# Antibody Fv designs against the bacterial RNA-binding protein yhbY

Target, yhbY: MQLAGFQRKHLKGLAHGLKPIVFVGKEGLTDPVHDAVEEALLGHELIKVRFLDFKDQRKDLAEKLAKKSQSALVGMIGHLAILYRPHPEPEHRRVELPTKKDKKEKKKDK

Starting Fv, with each chain numbered sequentially: VH: DVKLQESGGGLVQPGGSLKLSCAASGFTLSSGGNSWVRQTPEKRLEWVAYINYSGDRTYYPDTVKGRFTISRDNAKNTLYLQMNSLKEDTAMYYCARAQYTYDYNTYDSVWGAGTTVTVSS VL: DIQMTQSPSSLSASLGGKVTITCKASQDIHELLAWYQHKPGKGPRLLIHYADNLQPGIPSRFSGSGSGRDYSFSISNLEPEDIATYYCLQNFLYRTFGGGTKLEIK

Computed backbone of the complex, before any changes:
Amino acid sequence: MQLAGFQRKHLKGLAHGLKPIVFVGKEGLTDPVHDAVEEALLGHELIKVRFLDFKDQRKDLAEKLAKKSQSALVGMIGHLAILYRPHPEPEHRRVELPTKKDKKEKKKDK
Amino acid sequence: DVKLQESGGGLVQPGGSLKLSCAASGFTLSSGGNSWVRQTPEKRLEWVAYINYSGDRTYYPDTVKGRFTISRDNAKNTLYLQMNSLKEDTAMYYCARAQYTYDYNTYDSVWGAGTTVTVSS
Amino acid sequence: DIQMTQSPSSLSASLGGKVTITCKASQDIHELLAWYQHKPGKGPRLLIHYADNLQPGIPSRFSGSGSGRDYSFSISNLEPEDIATYYCLQNFLYRTFGGGTKLEIK
């Protein structure tokens, strides 16, 4: 999934106050972890994943999680990865993602 | 108006088999993962099976692994628990909606009223 | 496996009073802990998730707290409908329930 820079900034702002709801322990990216990520994205669309280990590998693991779940890796904050995937059904979507039109209107109002 | 209803409990001999059903109404079971949880006569709650969102992965604790099988029929919106080689499995069995997605959503609090399984010779 | 030690196993309290139930995990569960109410003839009812997040529709007299291995659940202003058995659940690694606390109101 591809995100524009202004969309990443917006999602990082929304994610600031979120608690992590998926944890990756020393066993790594197990099937239960992938299931947890999938279910969390369906329910919340924007989630934090906390790595309990894997200092130098966290970004690579986060990218693998994003690829497997067909989500976007919005960014990393220390031990945390921010993942985003809109609900497949538009009427169930909760996270508003700004568009080019929204960016143009906001810039005009300045 | 969101409901889960278990059925299929009863009396069964040790070594026997039983299949439980859980019908969902007011929501789609395949919108998330699903669980079976049992309450023993000692009033302990034990998780016994989980099936994920897509239905392609299932998980069991060691106490029932190899004997119990969870499955879901999406066309019937029904969850199943096939229980084989029954032994110390007497309990009230509940079906439930899985936690992550549903703990933060109204549907995450949905449980049935349970169905009783008694294993007795 | 993560073990959950819930205390006490039974409680008796007066209407309008306050009770507190604790759960201790055998390891850090990172606040992935829920509290359930269970009444005979009904399925369990989720009250609190992520240690302290009250479910929609649950009265604010129910509360949870804790971190690491140590968690607490409280009911204030006890009402007759609070007669039930209460369970904690960790969902950090698989799922483990505490042993339960039967609440009676004197």
């Amino acid at each position: 999934m591809q995100l524009a820079g202004f969309q990443r900034k917006h999602l990082k702002g929304l994610a600031h106050g979120l608690k992590p709801i998926v944890f990756v322990g020393k066993e790594g990216l197990t099937d239960p972890v992938h299931d947890a990520v999938e279910e969390a994205l369906l329910g919340h669309e924007l989630i934090k994943v906390r790595f309990l280990d894997f200092k130098d590998q966290r970004k690579d693991l986060a990218e693998k999680l994003a690829k497997k779940s067909q989500s976007a890796l919005v960014g990393m904050i220390g031990h945390l990865a921010i993942l985003y995937r809109p609900h497949p059904e538009p009427e169930h979507r909760r996270v508003e993602l700004p568009t080019k039109k929204d960016k143009k209107e906001k810039k005009k109002d300045k | 108006d969101v409901k889960l209803q278990e059925s299929g409990g009863g009396l069964v001999q040790p070594g026997g088999s039983l299949k439980l059903s859980c019908a969902a109404s007011g929501f789609t079971l395949s919108s998330g993962g699903n669980s079976w949880v049992r309450q023993t006569p000692e009033k302990r709650l034990e998780w016994v099976a989980y099936i994920n969102y897509s239905g392609d992965r299932t998980y069991y604790p060691d106490t029932v692994k190899g004997r119990f099988t969870i499955s879901r029929d999406n066309a019937k919106n029904t969850l199943y628990l096939q229980m084989n080689s029954l032994k110390e499995d007497t309990a009230m069995y509940y079906c439930a909606r899985a936690q992550y997605t549903y703990d933060y959503n109204t549907y995450d609090s949905v449980w049935g009223a349970g169905t009783t399984v008694t294993v007795s010779s | 496996d993560i073990q959950m030690t819930q205390s006490p196993s039974s409680l008796s309290a007066s209407l309008g009073g306050k009770v507190t139930i604790t759960c201790k995990a055998s390891q850090d569960i990172h606040e992935l802990l829920a509290w359930y109410q269970h009444k005979p003839g009904k399925g369990p009812r989720l009250l609190i998730h992520y240690a302290d997040n009250l479910q929609p529709g649950i009265p604010s007299r129910f509360s949870g707290s804790g971190s690491g291995r140590d968690y607490s659940f409280s009911i204030s202003n006890l009402e007759p409908e609070d007669i039930a058995t209460y369970y904690c659940l960790q969902n950090f690694l698989y799922r483990t329930f505490g042993g339960g606390t039967k609440l009676e109101i004197k």

All structures and binding outcomes here are computed predictions, and none has been measured.

## Round 1

Heavy Y53→L/R57→D, both in CDR-H2, ranks worse than the starting design, which remains the current lead. Y53 lies against target E38 and L42, while R57 forms a salt bridge with target D35 and touches D31. The variant cannot be placed reliably, so its contacts are unknown, but an aspartate would plausibly be repelled by this acidic helix.

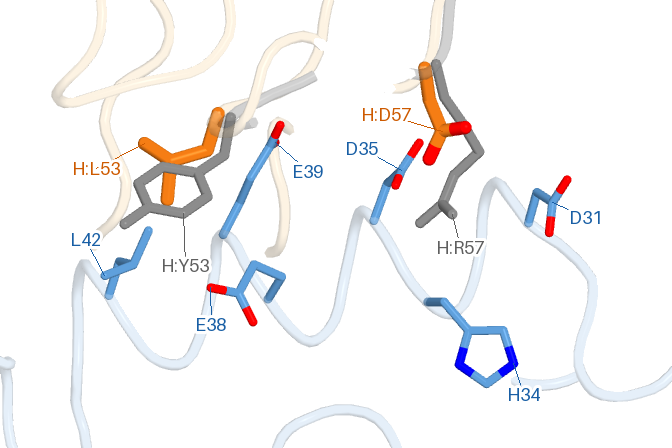
Heavy Y53→L/R57→D laid onto the earlier pose near target D31, D35, E38 and L42, with old side chains gray, new ones orange and target residues blue. Only one of the repeated predictions is pictured each time, with dashes for its possible hydrogen bonds; the discussion ignores those that don't recur across predictions.

## Round 2

Heavy Y100→W/Y104→V, in CDR-H3, is predicted to bind better and becomes the current lead. Y100 only grazes target I21 and H44. Tryptophan rests against both, reaches E39, A40 and G43, and hydrogen-bonds to the E39 backbone. V104 gives up a faint touch on target I21. The larger ring at 100 is the likely source of the gain, though neither swap is tested alone.

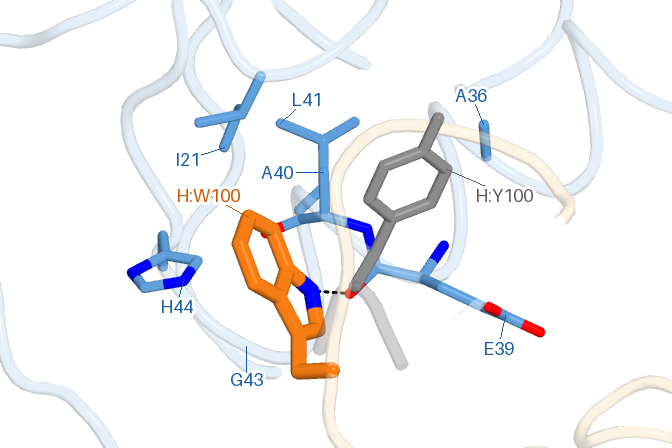
Heavy Y100→W among target I21, E39, A40, G43 and H44.

## Round 3

With heavy A98→M/V104→Y, predicted affinity increases, and both CDR-H3 swaps are kept. The restored tyrosine meets target H44, where valine holds no lasting contact. Position 98 stays off the target with either side chain, so any effect of methionine is probably indirect. Nearby, heavy Q99 now touches target E39, and W100 reaches P32 and A36.

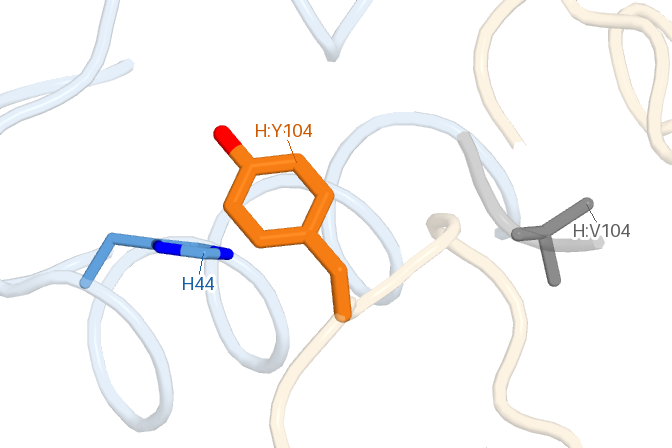
Heavy V104→Y beside target H44, with the old binder laid onto the new pose.

## Round 4

Heavy N52→R/W100→Y ranks far worse than the current lead and is dropped. In CDR-H2, arginine trades asparagine's hydrogen bond to target D35 for salt bridges with D35 and E38. Tyrosine, however, keeps none of tryptophan's hold on target P32, A36 and E39. The pose shifts, and heavy Y50 loses its hydrogen bond to target E39. The new charge pairs apparently cannot offset these losses.

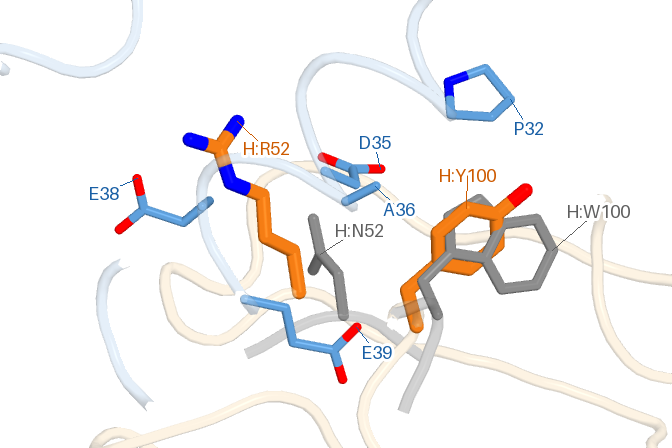
Heavy N52→R/W100→Y near target P32, D35, A36, E38 and E39.

## Round 5

Heavy G33→T/Y102→G/Y107→F comes out ahead in the prediction and is carried forward. In CDR-H1, threonine presses against target E39, which glycine hardly reaches. In CDR-H3, position 102 remains marginal and 107 remains out of contact. The binder repositions: heavy Y50 gains target D35, Y53 gains P88 and W100 regains I21, while heavy N52 releases D35. The benefit may lie in this overall fit.

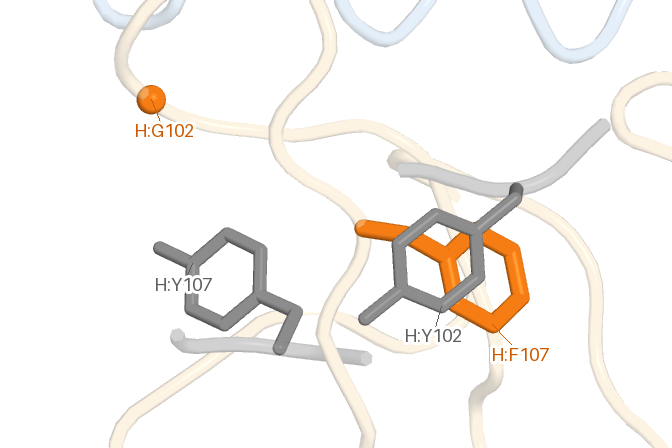
Heavy Y102→G/Y107→F with the old binder laid onto the new pose and no target residue close enough to draw.

## Round 6

Heavy Y50→N/Y53→N is predicted to destabilize the complex and is not kept. Y50 lies across target D35 and E39 and hydrogen-bonds to E39, whereas N50 makes no stable contact. N53 retains target L42 but loses E38 and P88. Asparagine is polar, yet probably too short to cover the surface these CDR-H2 rings span.

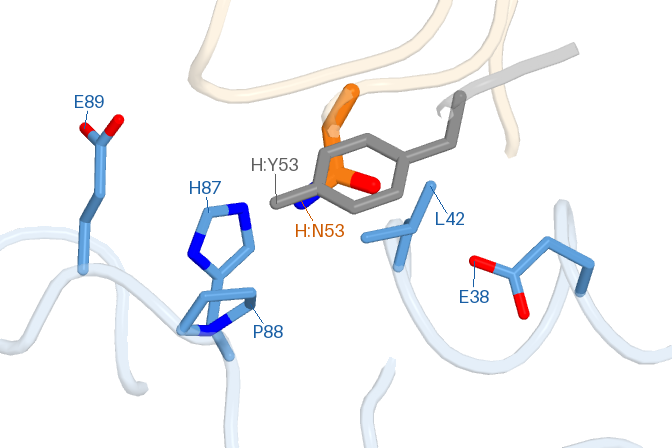
Heavy Y53→N near target E38, L42 and P88.

## Round 7

Light F92→L/L93→I, in CDR-L3, is predicted to stabilize the complex and gives the new current lead. Position 92 still sits against target F23, on a strand, and 93 against target P32, while heavy R57 loses a salt bridge to target D31. These contacts do not explain the gain, but they suggest that F23 needs no aromatic partner at 92.

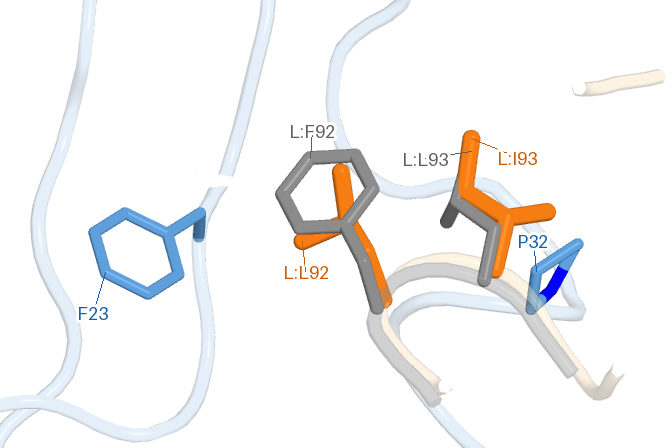
Light F92→L/L93→I beside target F23 and P32.

## Round 8

Heavy Y53→F/light Y50→R is predicted to bind worse, so the current lead stands. F53 keeps target L42 and P88 but loses E38. Light Y50, in CDR-L2, rests on target K19 and I21 and hydrogen-bonds to the P20 backbone. Arginine forfeits all this and brings a positive charge close to K19, a likely penalty. Heavy Y50 also lets go of target E39.

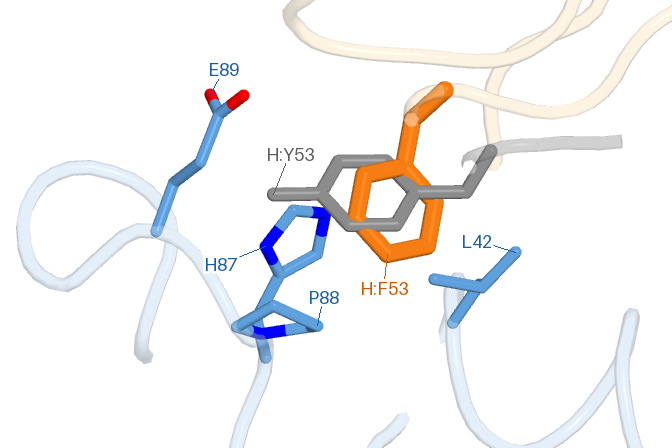
Heavy Y53→F near target L42 and P88, with the old binder laid onto the new pose.

## Round 9

Heavy G32→E/Y104→H leaves predicted affinity about the same and is not adopted. Position 32, in CDR-H1, only skims target L42 either way. Y104 by now covers target L18, K19, H44 and I47, of which histidine keeps just L18. New hydrogen bonds, from heavy S31 to target E89 and from the heavy T106 backbone to target H44, may compensate.

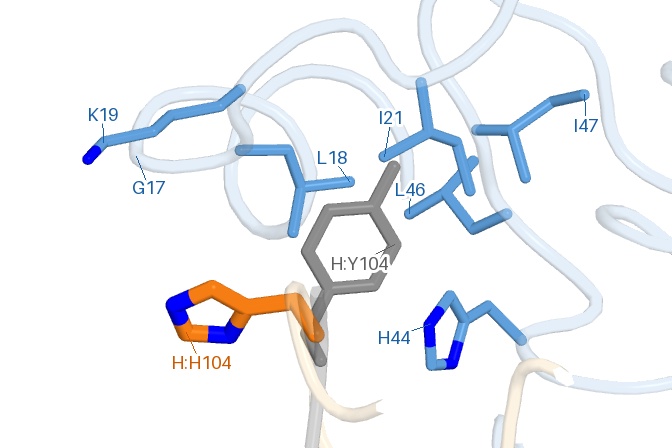
Heavy Y104→H near target L18, K19, H44 and I47.

## Round 10

Heavy S30→R/light Y50→D/light L92→N comes out behind in the prediction and is set aside. R30, in CDR-H1, scarcely reaches target E89. Light D50 forms a salt bridge with target K19 but loses the ring's packing and backbone hydrogen bond, and N92 only brushes target F23. Together with round 8, this suggests that neither charge replaces tyrosine's fit at light 50.

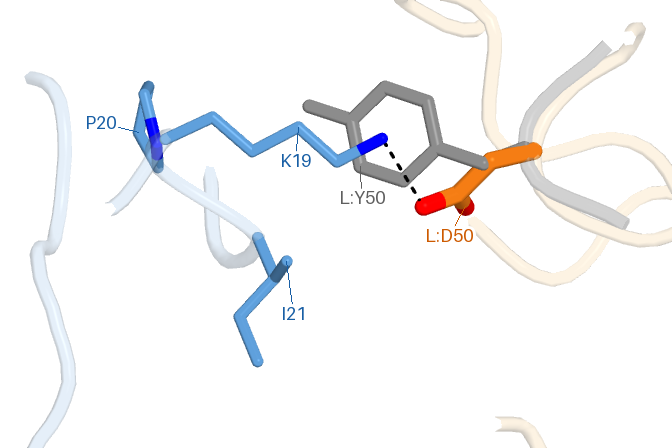
Light Y50→D beside target K19, P20 and I21.

## Round 11

With heavy T101→V/Y104→F, predicted affinity decreases sharply, and the current lead is unchanged. Each swap removes a hydroxyl from CDR-H3. Valine loses threonine's faint contact with target G43, H44 and R94, and phenylalanine leaves the patch around target L18 and I47. The heavy N105 backbone also loses its hydrogen bond to target H44, hinting that the loop sits differently.

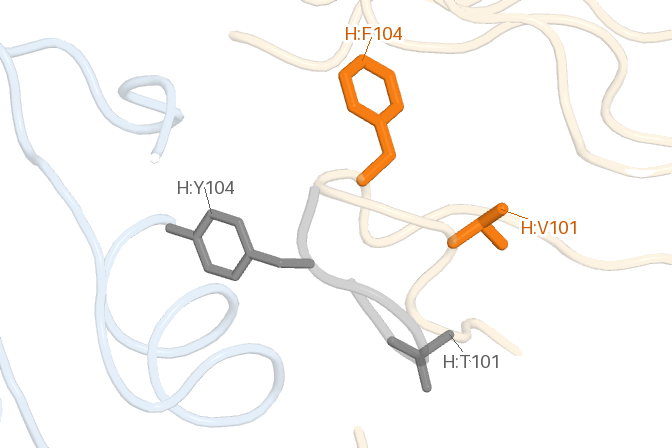
Heavy T101→V/Y104→F with the old binder laid onto the new pose and no target residue near enough to show.

## Round 12

Heavy Y50→F/light R95→L is predicted to bind far worse and is discarded. Both original residues engage target E39, Y50 through a hydrogen bond and R95, from CDR-L3, through a salt bridge. Neither nonpolar replacement stays on the target. The pose moves, and heavy W100 leaves target I21, A40 and H44. Heavy T33 gains a hydrogen bond to E39, seemingly too little to satisfy that carboxylate.

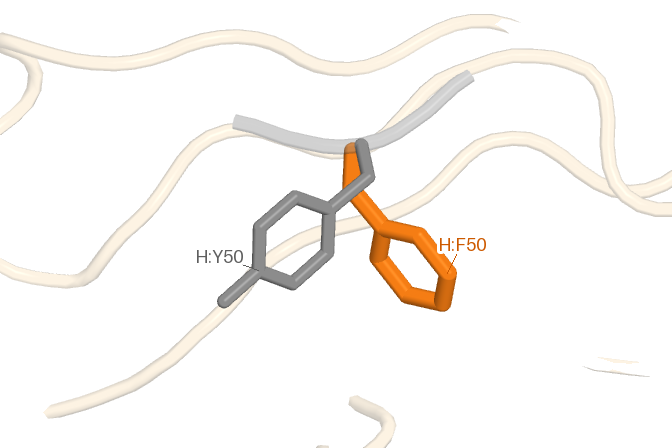
Heavy Y50→F with the old binder laid onto the new pose and no target residue within drawing range.

## Round 13

Heavy G102→T/light Y94→F is predicted to destabilize the complex strongly and is not retained. The G102 backbone hydrogen-bonds to target R94, whereas threonine merely leans against it. Light Y94, in CDR-L3, rests on target P32 and D35 and hydrogen-bonds to D35; phenylalanine loses these contacts. Heavy W100 also slips off target I21 and A40. Either lost hydrogen bond could contribute.

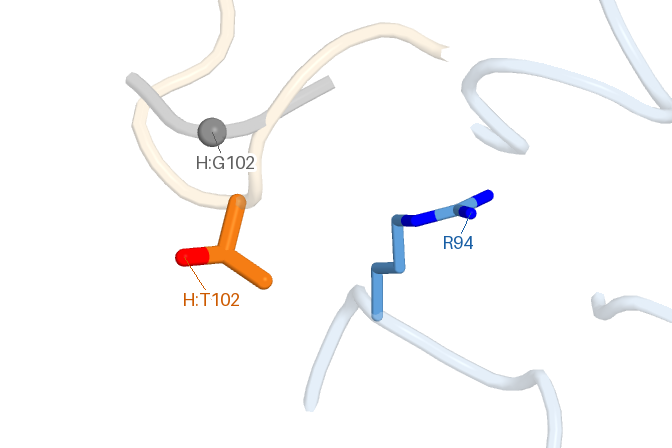
Heavy G102→T beside target R94, with the old binder laid onto the new pose.

## Round 14

Heavy T101→V/D103→H falls far behind the current lead in the prediction and is dropped. V101 again leaves the target. D103 lies loosely by target H44 and R94, and histidine just as loosely by K19, I21 and H44. The pose shifts, costing heavy Y50 its hydrogen bond to target E39 and heavy R57 its salt bridge with D35. T101→V is shared with round 11 and is therefore suspect, though never isolated.

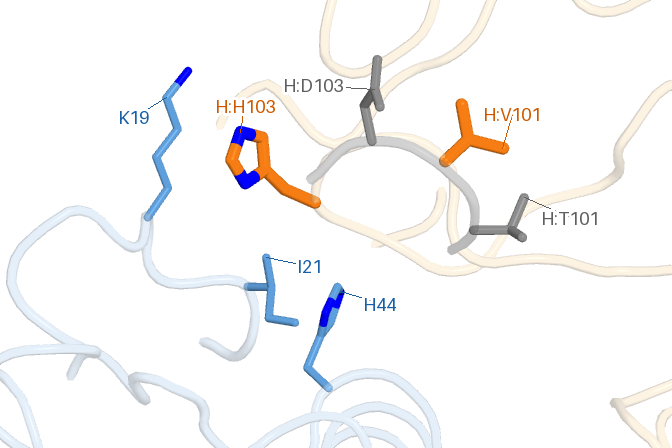
Heavy T101→V/D103→H near target K19, I21 and H44, with the old binder laid onto the new pose.

## Round 15

Heavy Y50→K/T101→N ranks far worse, leaving the current lead in place. Lysine forms a salt bridge with target E39 but lacks tyrosine's packing on D35 and E39. N101 gains hydrogen bonds to target R94 and, through its backbone, H44. Meanwhile, heavy W100 comes off target E39 and heavy Y104 off H44. The lost ring contacts may outweigh the added polar ones.

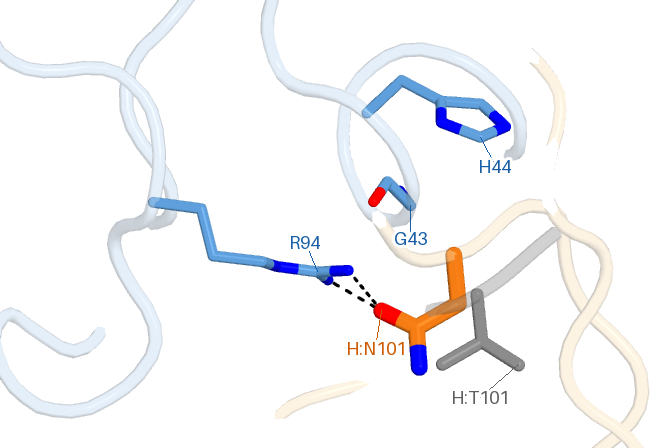
Heavy T101→N near target G43, H44 and R94.

## Round 16

For heavy S31→A/Y53→R/D103→S, predicted affinity decreases steeply, and the swaps are not kept. A31 loses serine's slight contact with target L42, H87 and E89, while position 103 stays peripheral. R53 pairs with target E39 and keeps L42, but gives up E38 and P88. Heavy Y104 also lifts off target H44 and I47. Again, a salt bridge seems a poor exchange for broad packing.

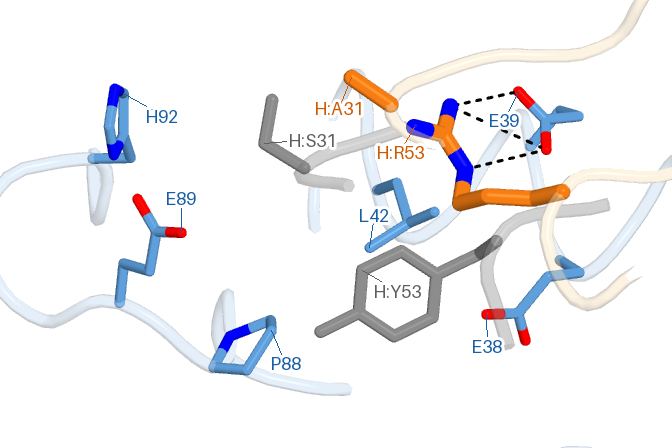
Heavy S31→A/Y53→R near target E38, E39, L42, P88 and E89.

## Round 17

Light H30→M/L92→D is predicted to bind much worse and is dropped. In CDR-L1, methionine preserves histidine's contacts with target F23 and L52, but D92 loses F23. Heavy Y50 and W100 also stop packing against target E39. Aspartate is the likelier cause, since a carboxylate is poorly suited to lying against a hydrophobic ring.

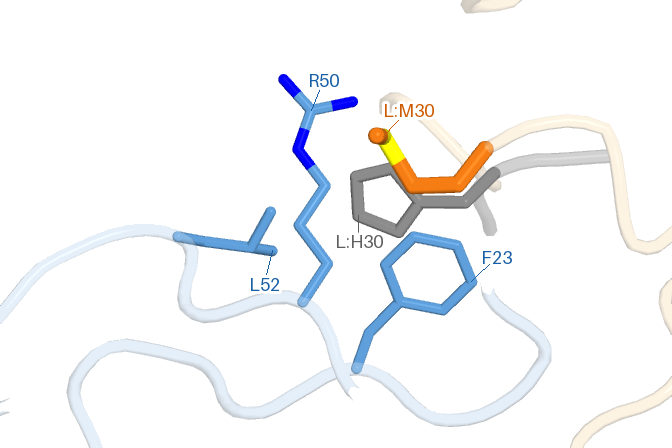
Light H30→M beside target F23, R50 and L52.

## The final design

The best design is the lead from round 7, which ranks far better than the start and has a confidently predicted interface. It carries heavy G33→T/A98→M/Y100→W/Y102→G/Y107→F and light F92→L/L93→I.

Final Fv: VH: DVKLQESGGGLVQPGGSLKLSCAASGFTLSSGTNSWVRQTPEKRLEWVAYINYSGDRTYYPDTVKGRFTISRDNAKNTLYLQMNSLKEDTAMYYCARMQWTGDYNTFDSVWGAGTTVTVSS VL: DIQMTQSPSSLSASLGGKVTITCKASQDIHELLAWYQHKPGKGPRLLIHYADNLQPGIPSRFSGSGSGRDYSFSISNLEPEDIATYYCLQNLIYRTFGGGTKLEIK

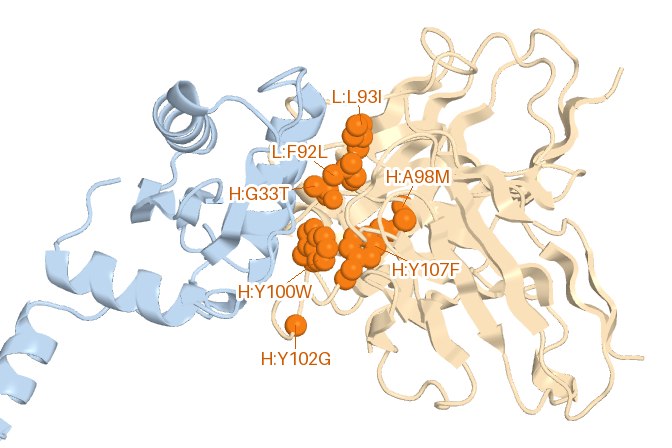
The whole final complex, with the target pale blue, the binder pale orange and side chains that differ from the start as orange spheres.

## What yhbY wants from a binder

Because the swaps come in groups, these preferences are inferences. On the target's acidic helix, the predictions favor tyrosines at heavy 50 and light 94, which both pack and hydrogen-bond, and arginines at light 95 and heavy 57. Heavy Y50 and light R95 serve target E39, supported by heavy T33, while light Y94 and heavy R57 serve D35.

Broad rings are favored around that helix: heavy W100 between target I21, E39, A40 and H44, heavy Y53 over L42 and P88, and light Y50 along K19 to I21. Heavy Y104 covers target L18, H44 and I47, although histidine appears tolerable there. Target F23 suits a hydrophobic residue at light 92, flanked by light H30 and L32, and target P32 suits light I93.

The predictions also favor leaving heavy T101, G102 and D103 as they are, perhaps to preserve the CDR-H3 backbone's hydrogen bonds to target R94 and H44. They argue against stripping hydroxyls from contacting tyrosines, exchanging those rings for charged or short side chains, and placing polar or acidic residues at light 92.